# Minibinder design against a Klebsiella pneumoniae LysR family transcriptional regulator

The starting design was a helical minibinder of 92 residues that rested mainly through its second and third helices on a LysR family transcriptional regulator from Klebsiella pneumoniae. All structures and binding outcomes here are computer predictions, and none was measured.

Target sequence: MNNALYNQIRIFQSIAREGNISAAARKLEITPPSVSNALRLLEEHIGHPLFVRTTRRIELTETGQQLLEQTAAAVETLEKSLEIIRGPEIRSPPGQ

Starting design: MKEAKKLLKKLEKAIDNNSKSVVSVMYDLWDELNAEVPDKRDPAFLKVNKAFEKVHTAKKKMKNPEDFKKVVKLAKNYLKAAEDLVKELEAQ

The predicted pose of the binder on its target:
């Protein structure tokens, strides 16, 4: 997974949480054009739309819902792993 | 196009009043323009996006309330670009 794809997924998650592109852009402290472009690139990579759009509101497609659920679980796993490793005073590297 | 024109008037009023709502109205207007533009590579839409970027940069550089005057000045350029885009879309 490259850095651009990971960032596009994080932007997608923000759109889903906030309910529109501009709200996500405000939360991420970037511009709506940047958010829109990241979403377009992610949808091109996946080959399916992730949202059904109206003028001011967007809703997840079936593919978008599945992606949101699966990526949220992955992010949670990563965050828990970092928390365990960074833990209190003793830090052990994971096994190879 | 009715909602885009309503937001253009709202943005113009916010700019004229030096209102703190200028930036939030710019976001609302952008959402509407993005929904209306059939080709995101349209040069008129690219000008709108570039003008938005300049306002965003100025807002990030603010250190005191008086810096908001620059944000409003740049928001006038965004308004003009948005007005030009709406005119082109109506002519199609």
């Amino acid at each position: 997974m490259n850095n651009a794809l990971y960032n596009q997924i994080r932007i997608f998650q923000s759109i889903a949480r906030e309910g529109n592109i501009s709200a996500a852009a405000r939360k991420l402290e970037i511009t709506p054009p940047s958010v829109s472009n990241a979403l377009r690139l992610l949808e091109e990579h996946i080959g399916h739309p992730l949202f059904v759009r109206t003028t001011r509101r967007i809703e997840l497609t079936e593919t978008g819902q599945q992606l949101l659920e699966q990526t949220a679980a992955a992010v949670e796993t990563l965050e828990k792993s970092l928390e365990i490793i960074r833990g209190p005073e003793i830090r052990s590297p994971p096994g190879q | 196009m009715k909602e885009a024109k309503k937001l253009l008037k709202k943005l113009e009023k916010a700019i004229d009043n030096n209102s703190k709502s200028v930036v939030s109205v710019m976001y609302d207007l952008w959402d509407e323009l993005n929904a209306e533009v059939p080709d995101k590579r349209d040069p008129a839409f690219l000008k709108v996006n570039k003008a938005f970027e300049k306002v965003h940069t100025a807002k990030k550089k603010m250190k005191n309330p008086e810096d908001f005057k620059k944000v409003v000045k740049l928001a006038k350029n965004y308004l003009k670009a948005a007005e030009d885009l709406v005119k082109e879309l109506e002519a199609q």

On binder helix 2, Tyr27 lay against the target's Ser22, Arg26 and Pro32, Trp30 covered target Ile21, Pro32, Pro33 and Ser36, and Asp31 hydrogen-bonded to target Ser22. On helix 3, Asn49, Phe52, Glu53 and His56 lined the target stretch from Ile30 to Pro33. Glu3, on helix 1, touched target Arg56.

Each step mutated the incumbent, the best design up to that point, and was compared with it.

## 1. A35H

Swapping in A35H left the binder a stronger predicted binder of the target. Ala35, on helix 2, had made no lasting contact, whereas histidine reached Arg56 in a target loop, probably giving the arginine a flat surface to lie against. Binder Tyr27 also gained a hydrogen bond to the target's Ile30 backbone. This design became the incumbent.

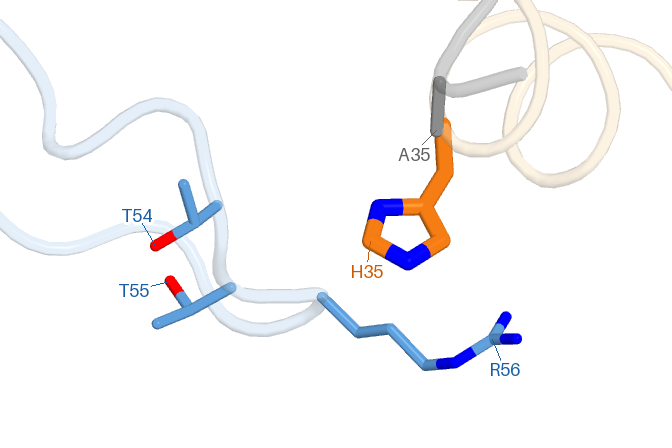
A35H beside target Thr54, Thr55 and Arg56, with the old side chain in gray, the new one in orange and target residues in blue. Here and below, any dashes link polar atoms that lie close in one sampled model; a bond that most other predictions lack is treated as absent in the text.

## 2. Y27Q

Predicted affinity after Y27Q stood far below that of the incumbent. Tyrosine had spanned target Ser22, Ala25, Arg26 and Pro32 and hydrogen-bonded to the Ile30 backbone. Glutamine made only a hydrogen bond to Arg26, apparently a poor substitute for a broad ring. Binder Asp28 also lost its salt bridge to Arg26, and Asp31 part of its hold on Ser22. Tyr27 stayed.

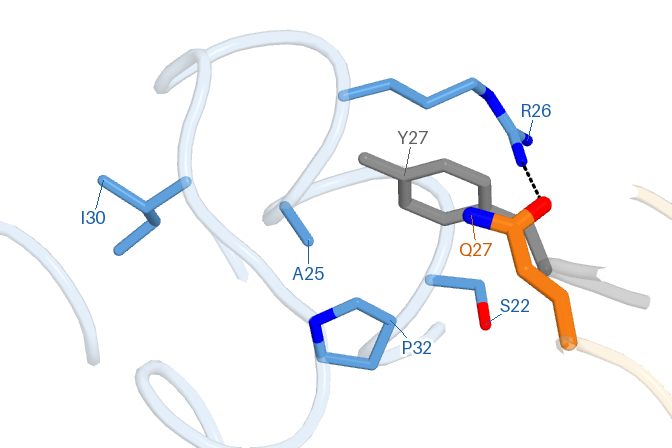
Y27Q with target Ser22, Ala25, Arg26, Ile30 and Pro32.

## 3. W30F

When W30F was introduced, the modelled complex was about as tight as before. The smaller ring gave up target Ile21 but still covered Pro32, Pro33 and Ser36, which may be the more important part of this patch. Elsewhere, new contacts with target Ser36 and Arg40 came alongside losses at Arg26 and Ile30. With no clear gain, Trp30 was kept.

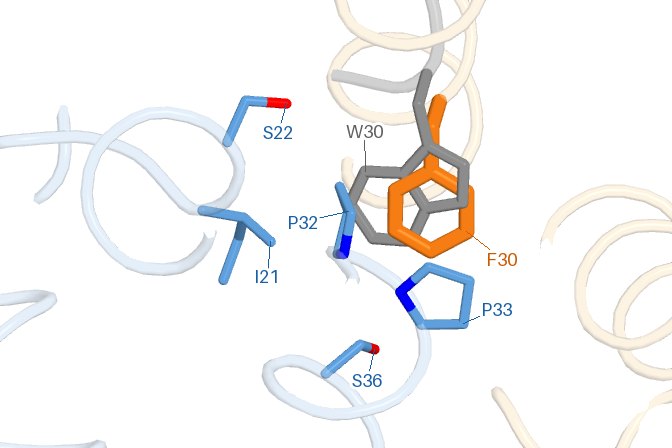
W30F with target Ile21, Ser22, Pro32, Pro33 and Ser36.

## 4. N49Q

With N49Q, the binder was predicted to hold the target much more loosely. Both asparagine and glutamine rested on target Pro33, so the contacts did not explain the drop. The extra methylene may have fitted poorly at this spot on helix 3. Asn49 remained.

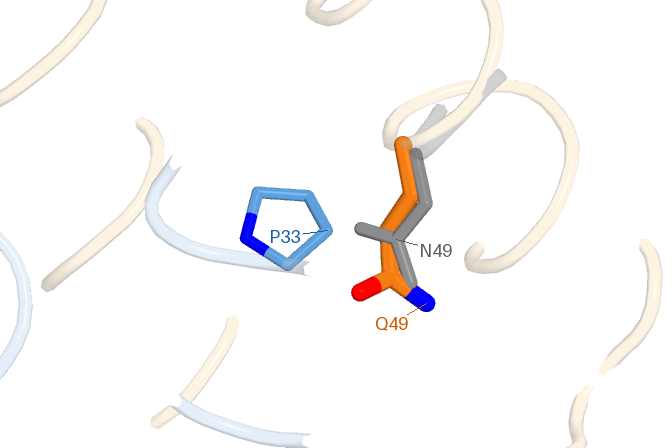
N49Q next to target Pro33.

## 5. H56F

When H56F was introduced into the incumbent, computed binding held steady. Phenylalanine kept histidine's packing on target Ile30 and Thr31 and added Glu29, while binder Phe52 lost touch with Pro33 and Glu53 lost a hydrogen bond to Ser34. Either ring seemed to suit this loop, and His56 was retained.

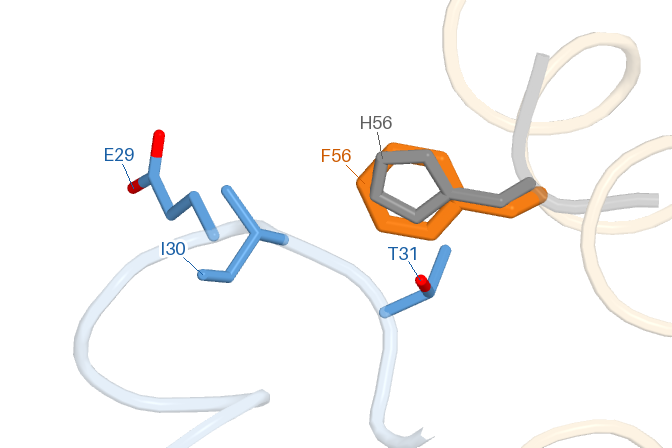
H56F along target Glu29, Ile30 and Thr31.

## 6. E53K

Swapping in E53K made for a weaker predicted binder. Glutamate, on helix 3, had packed on target Thr31 and hydrogen-bonded to Thr31 and Ser34. Lysine, which cannot accept hydrogen bonds from hydroxyls, only grazed Thr31. The Tyr27 bond to target Ile30 and the Asp28 salt bridge to target Arg26 also disappeared. The mutation was dropped.

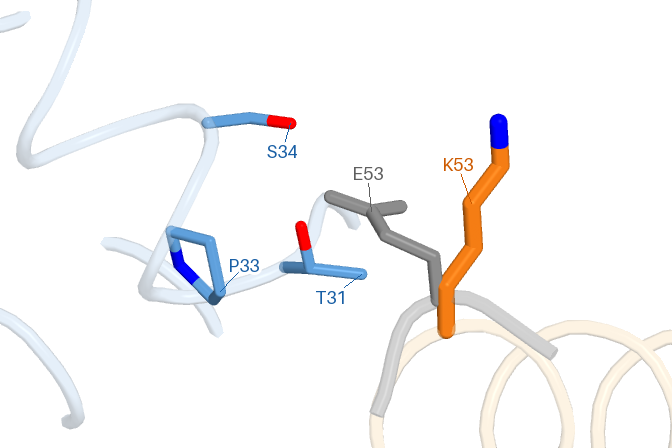
E53K with target Thr31, Pro33 and Ser34.

## 7. F52Q

Modelled affinity after F52Q fell below the incumbent's. Glutamine touched the same target residues as the helix 3 phenylalanine, namely Thr31, Pro32 and Pro33, so no lost contact accounted for it. A flexible, polar amide was probably a poorer partner for proline rings than an aromatic face. Phe52 stayed.

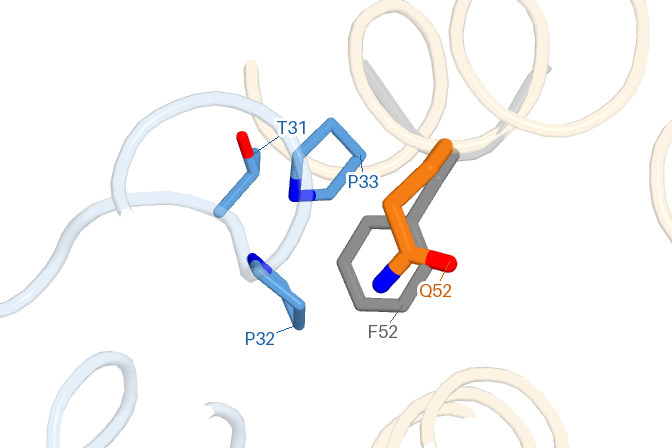
F52Q against target Thr31, Pro32 and Pro33.

## 8. F52A

With F52A introduced, the predicted complex was weaker. Alanine lost target Pro32 and scarcely reached Thr31 and Pro33, and binder Tyr27 stopped packing on target Ser22. Together with the glutamine result, this suggested a need for both bulk and nonpolar character. The incumbent was unchanged.

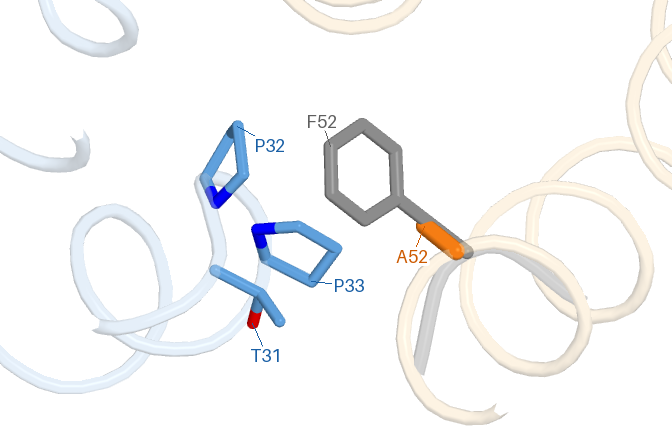
F52A with target Thr31, Pro32 and Pro33.

## 9. Y27F

The Y27F variant was expected to bind about as well as the incumbent. Removing the hydroxyl cost the hydrogen bond to the target's Ile30 backbone, and the Ala25 contact went too, but the ring still lay on Ser22, Arg26 and Pro32. Set beside Y27Q, this pointed to the ring as the useful part. Tyrosine was kept.

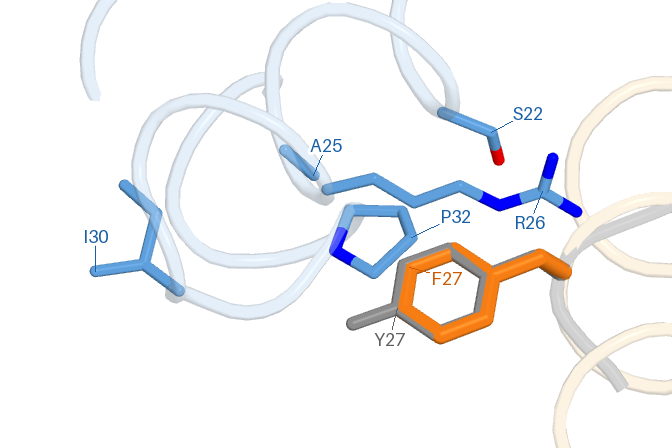
Y27F among target Ser22, Ala25, Arg26, Ile30 and Pro32.

## 10. E53R

When E53R was introduced into the incumbent, predicted binding declined. Arginine only brushed target Thr31 and Pro33 and replaced neither of glutamate's hydrogen bonds. Like lysine, it is a long, positively charged donor, at a site that seemed to favor an acceptor. Glu53 remained.

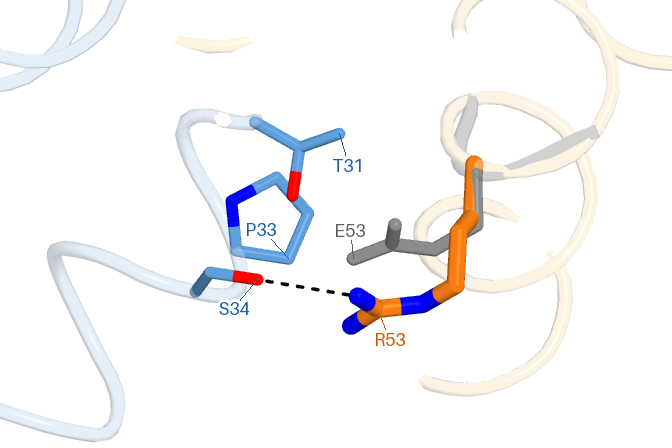
E53R near target Thr31, Pro33 and Ser34.

## 11. E53N

Swapping in E53N left a weaker binder in the prediction. Asparagine preserved the packing and hydrogen bond with target Thr31 but missed Ser34, and the Tyr27 bond to target Ile30 and Asp28 salt bridge to target Arg26 were lost. A short, neutral amide evidently did only part of glutamate's job, and it was not adopted.

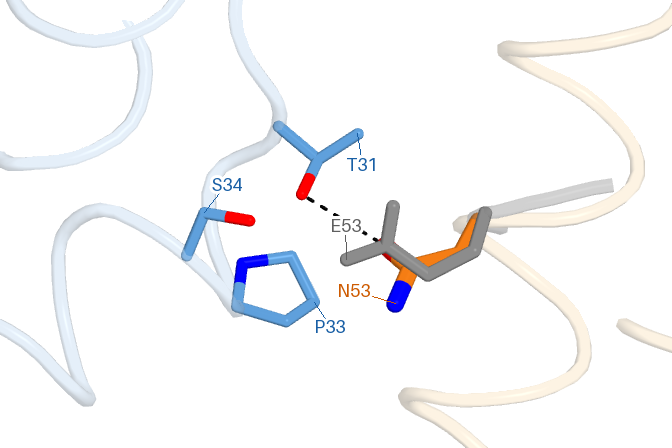
E53N with target Thr31, Pro33 and Ser34.

## 12. D31E

Computed affinity after D31E stood above that of the incumbent. Aspartate, on helix 2, had engaged only target Ser22. Glutamate kept the hydrogen bonds to that residue's side chain and backbone, added one to the Ile21 backbone and packed on Asn20, although binder Phe52 lost contact with Pro33. The added length probably placed the carboxylate better at the start of the target helix, where backbone NH groups are exposed. A35H/D31E became the incumbent.

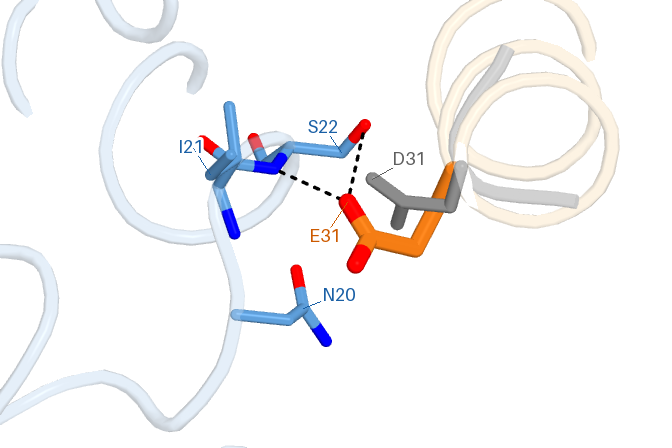
D31E with target Asn20, Ile21 and Ser22.

## 13. E31M

When E31M was introduced, the modelled complex was weaker. Methionine was long enough to pack on target Asn20, Ile21 and Ser22, but made none of glutamate's hydrogen bonds. Reach without polar partners for the backbone appeared insufficient, and Glu31 stayed.

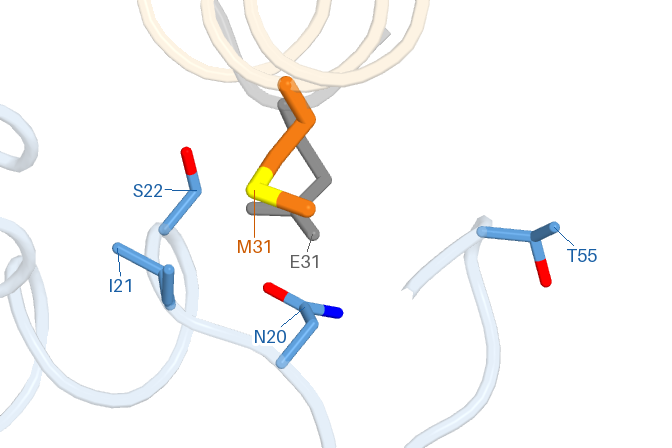
E31M with target Asn20, Ile21, Ser22 and Thr55.

## 14. N49T

With N49T, the binder was predicted to grip the target far more loosely. Threonine still touched target Pro33, while binder His35 and Glu36 lost their packing and salt bridge, respectively, with target Arg56. Local contacts again gave no explanation, though both a longer and a branched replacement had now fared badly, hinting at a strict shape requirement. Asn49 was retained.

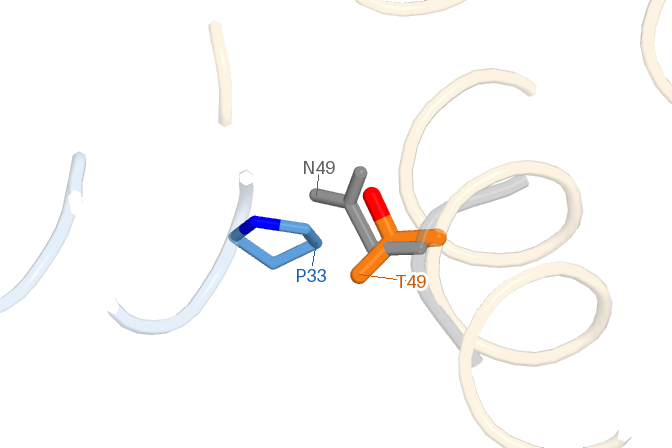
N49T next to target Pro33.

## 15. E31T

When E31T was introduced into the incumbent, computed binding declined sharply. Threonine kept a hydrogen bond to target Ser22 but seemed too short for the rest of glutamate's network. Binder Ser24 also lost its backbone hydrogen bond with target Arg26, and His35 and Glu36 let go of Arg56. The mutation was discarded.

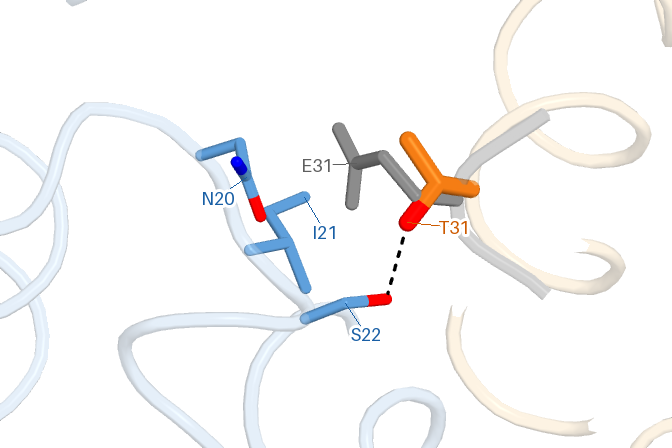
E31T with target Asn20, Ile21 and Ser22.

## 16. Y27F

Swapping in Y27F, this time on the A35H/D31E background, left a roughly equal predicted binder. Phenylalanine retained all the packing on target Ser22, Ala25, Arg26 and Pro32, losing only the hydrogen bond to the Ile30 backbone. The hydroxyl again looked dispensable, but removing it brought no advantage, so Tyr27 stayed.

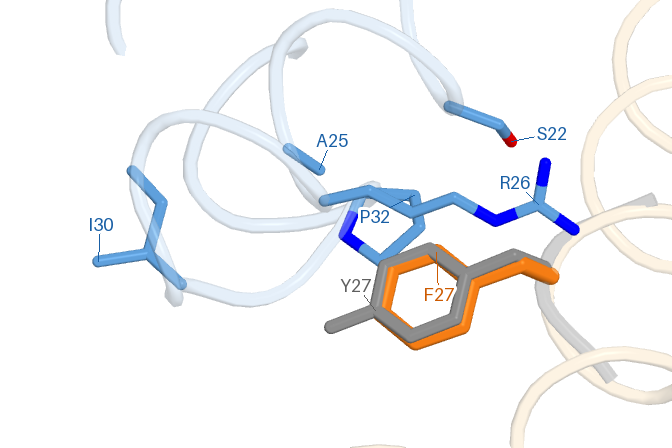
Y27F with target Ser22, Ala25, Arg26, Ile30 and Pro32.

## 17. W30I

Predicted affinity after W30I stood far below the incumbent's. Tryptophan had covered target Ile21, Pro32, Pro33 and Ser36, but the isoleucine variant could not be placed reliably on the target, so its contacts were unknown. Since phenylalanine had been tolerated earlier, the site may need a flat ring rather than just a hydrophobic group. Trp30 remained.

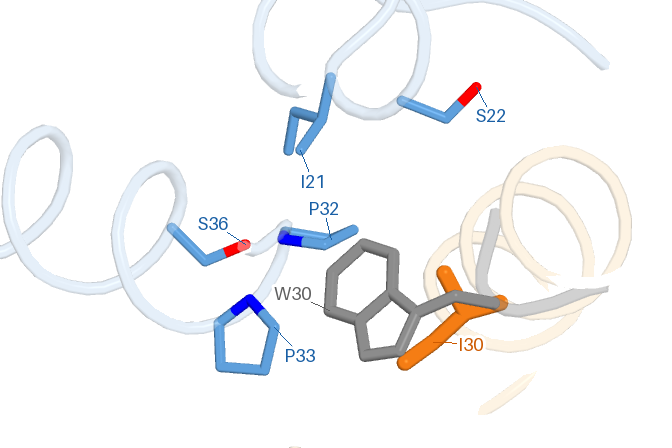
W30I with target Ile21, Ser22, Pro32, Pro33 and Ser36.

## 18. F52D

With F52D introduced, the computed complex was weaker. Aspartate exchanged phenylalanine's packing on target Thr31 and Pro32 for a contact with Pro33, and binder His56 came away from target Ile30. A small, charged group was probably ill suited to this largely nonpolar surface. Phe52 was kept.

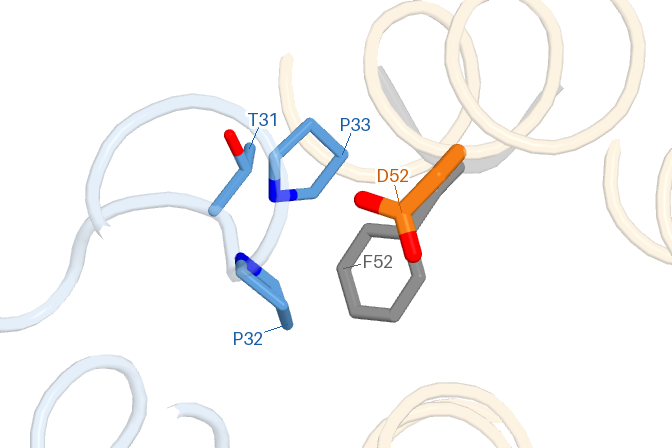
F52D with target Thr31, Pro32 and Pro33.

## The best design and what the target wants

The best design carried A35H/D31E. It was predicted to bind far better than the start, with a confidently modelled interface.

Final sequence: MKEAKKLLKKLEKAIDNNSKSVVSVMYDLWEELNHEVPDKRDPAFLKVNKAFEKVHTAKKKMKNPEDFKKVVKLAKNYLKAAEDLVKELEAQ

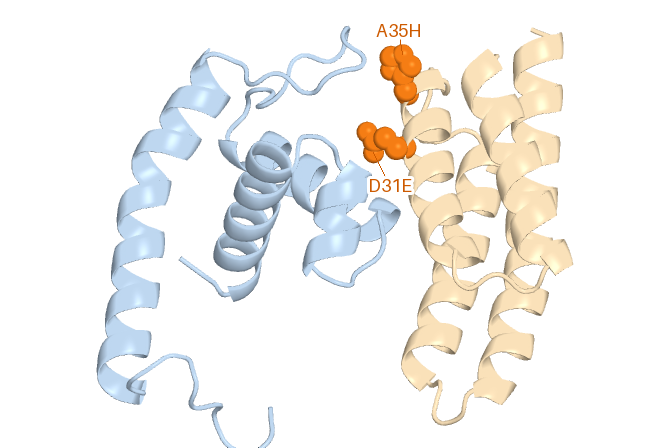
The whole final complex, with the target in pale blue, the binder in pale orange and the side chains that differ from the start as orange spheres.

The predictions favored aromatic rings around the target's Pro32: tyrosine or phenylalanine at binder position 27, tryptophan or phenylalanine at 30, and phenylalanine at 52. Histidine and phenylalanine served about equally at 56, beside the target's Ile30 and Thr31.

They also favored two glutamates, one at binder position 31 reaching the target's Ile21 backbone and Ser22, and one at 53 bonding to target Thr31. Asparagine was preferred at 49, against target Pro33, for reasons the contacts left unclear. Histidine at 35 engaged target Arg56, which in the final model also formed salt bridges with binder Glu32 and Glu36, while Asp28 paired with target Arg26. Those three acidic positions were never varied.

By these predictions, the changes to avoid were removing the ring at 27, 30 or 52, shortening Glu31 or making it nonpolar, putting a positive or short neutral side chain at 53, and lengthening or branching Asn49.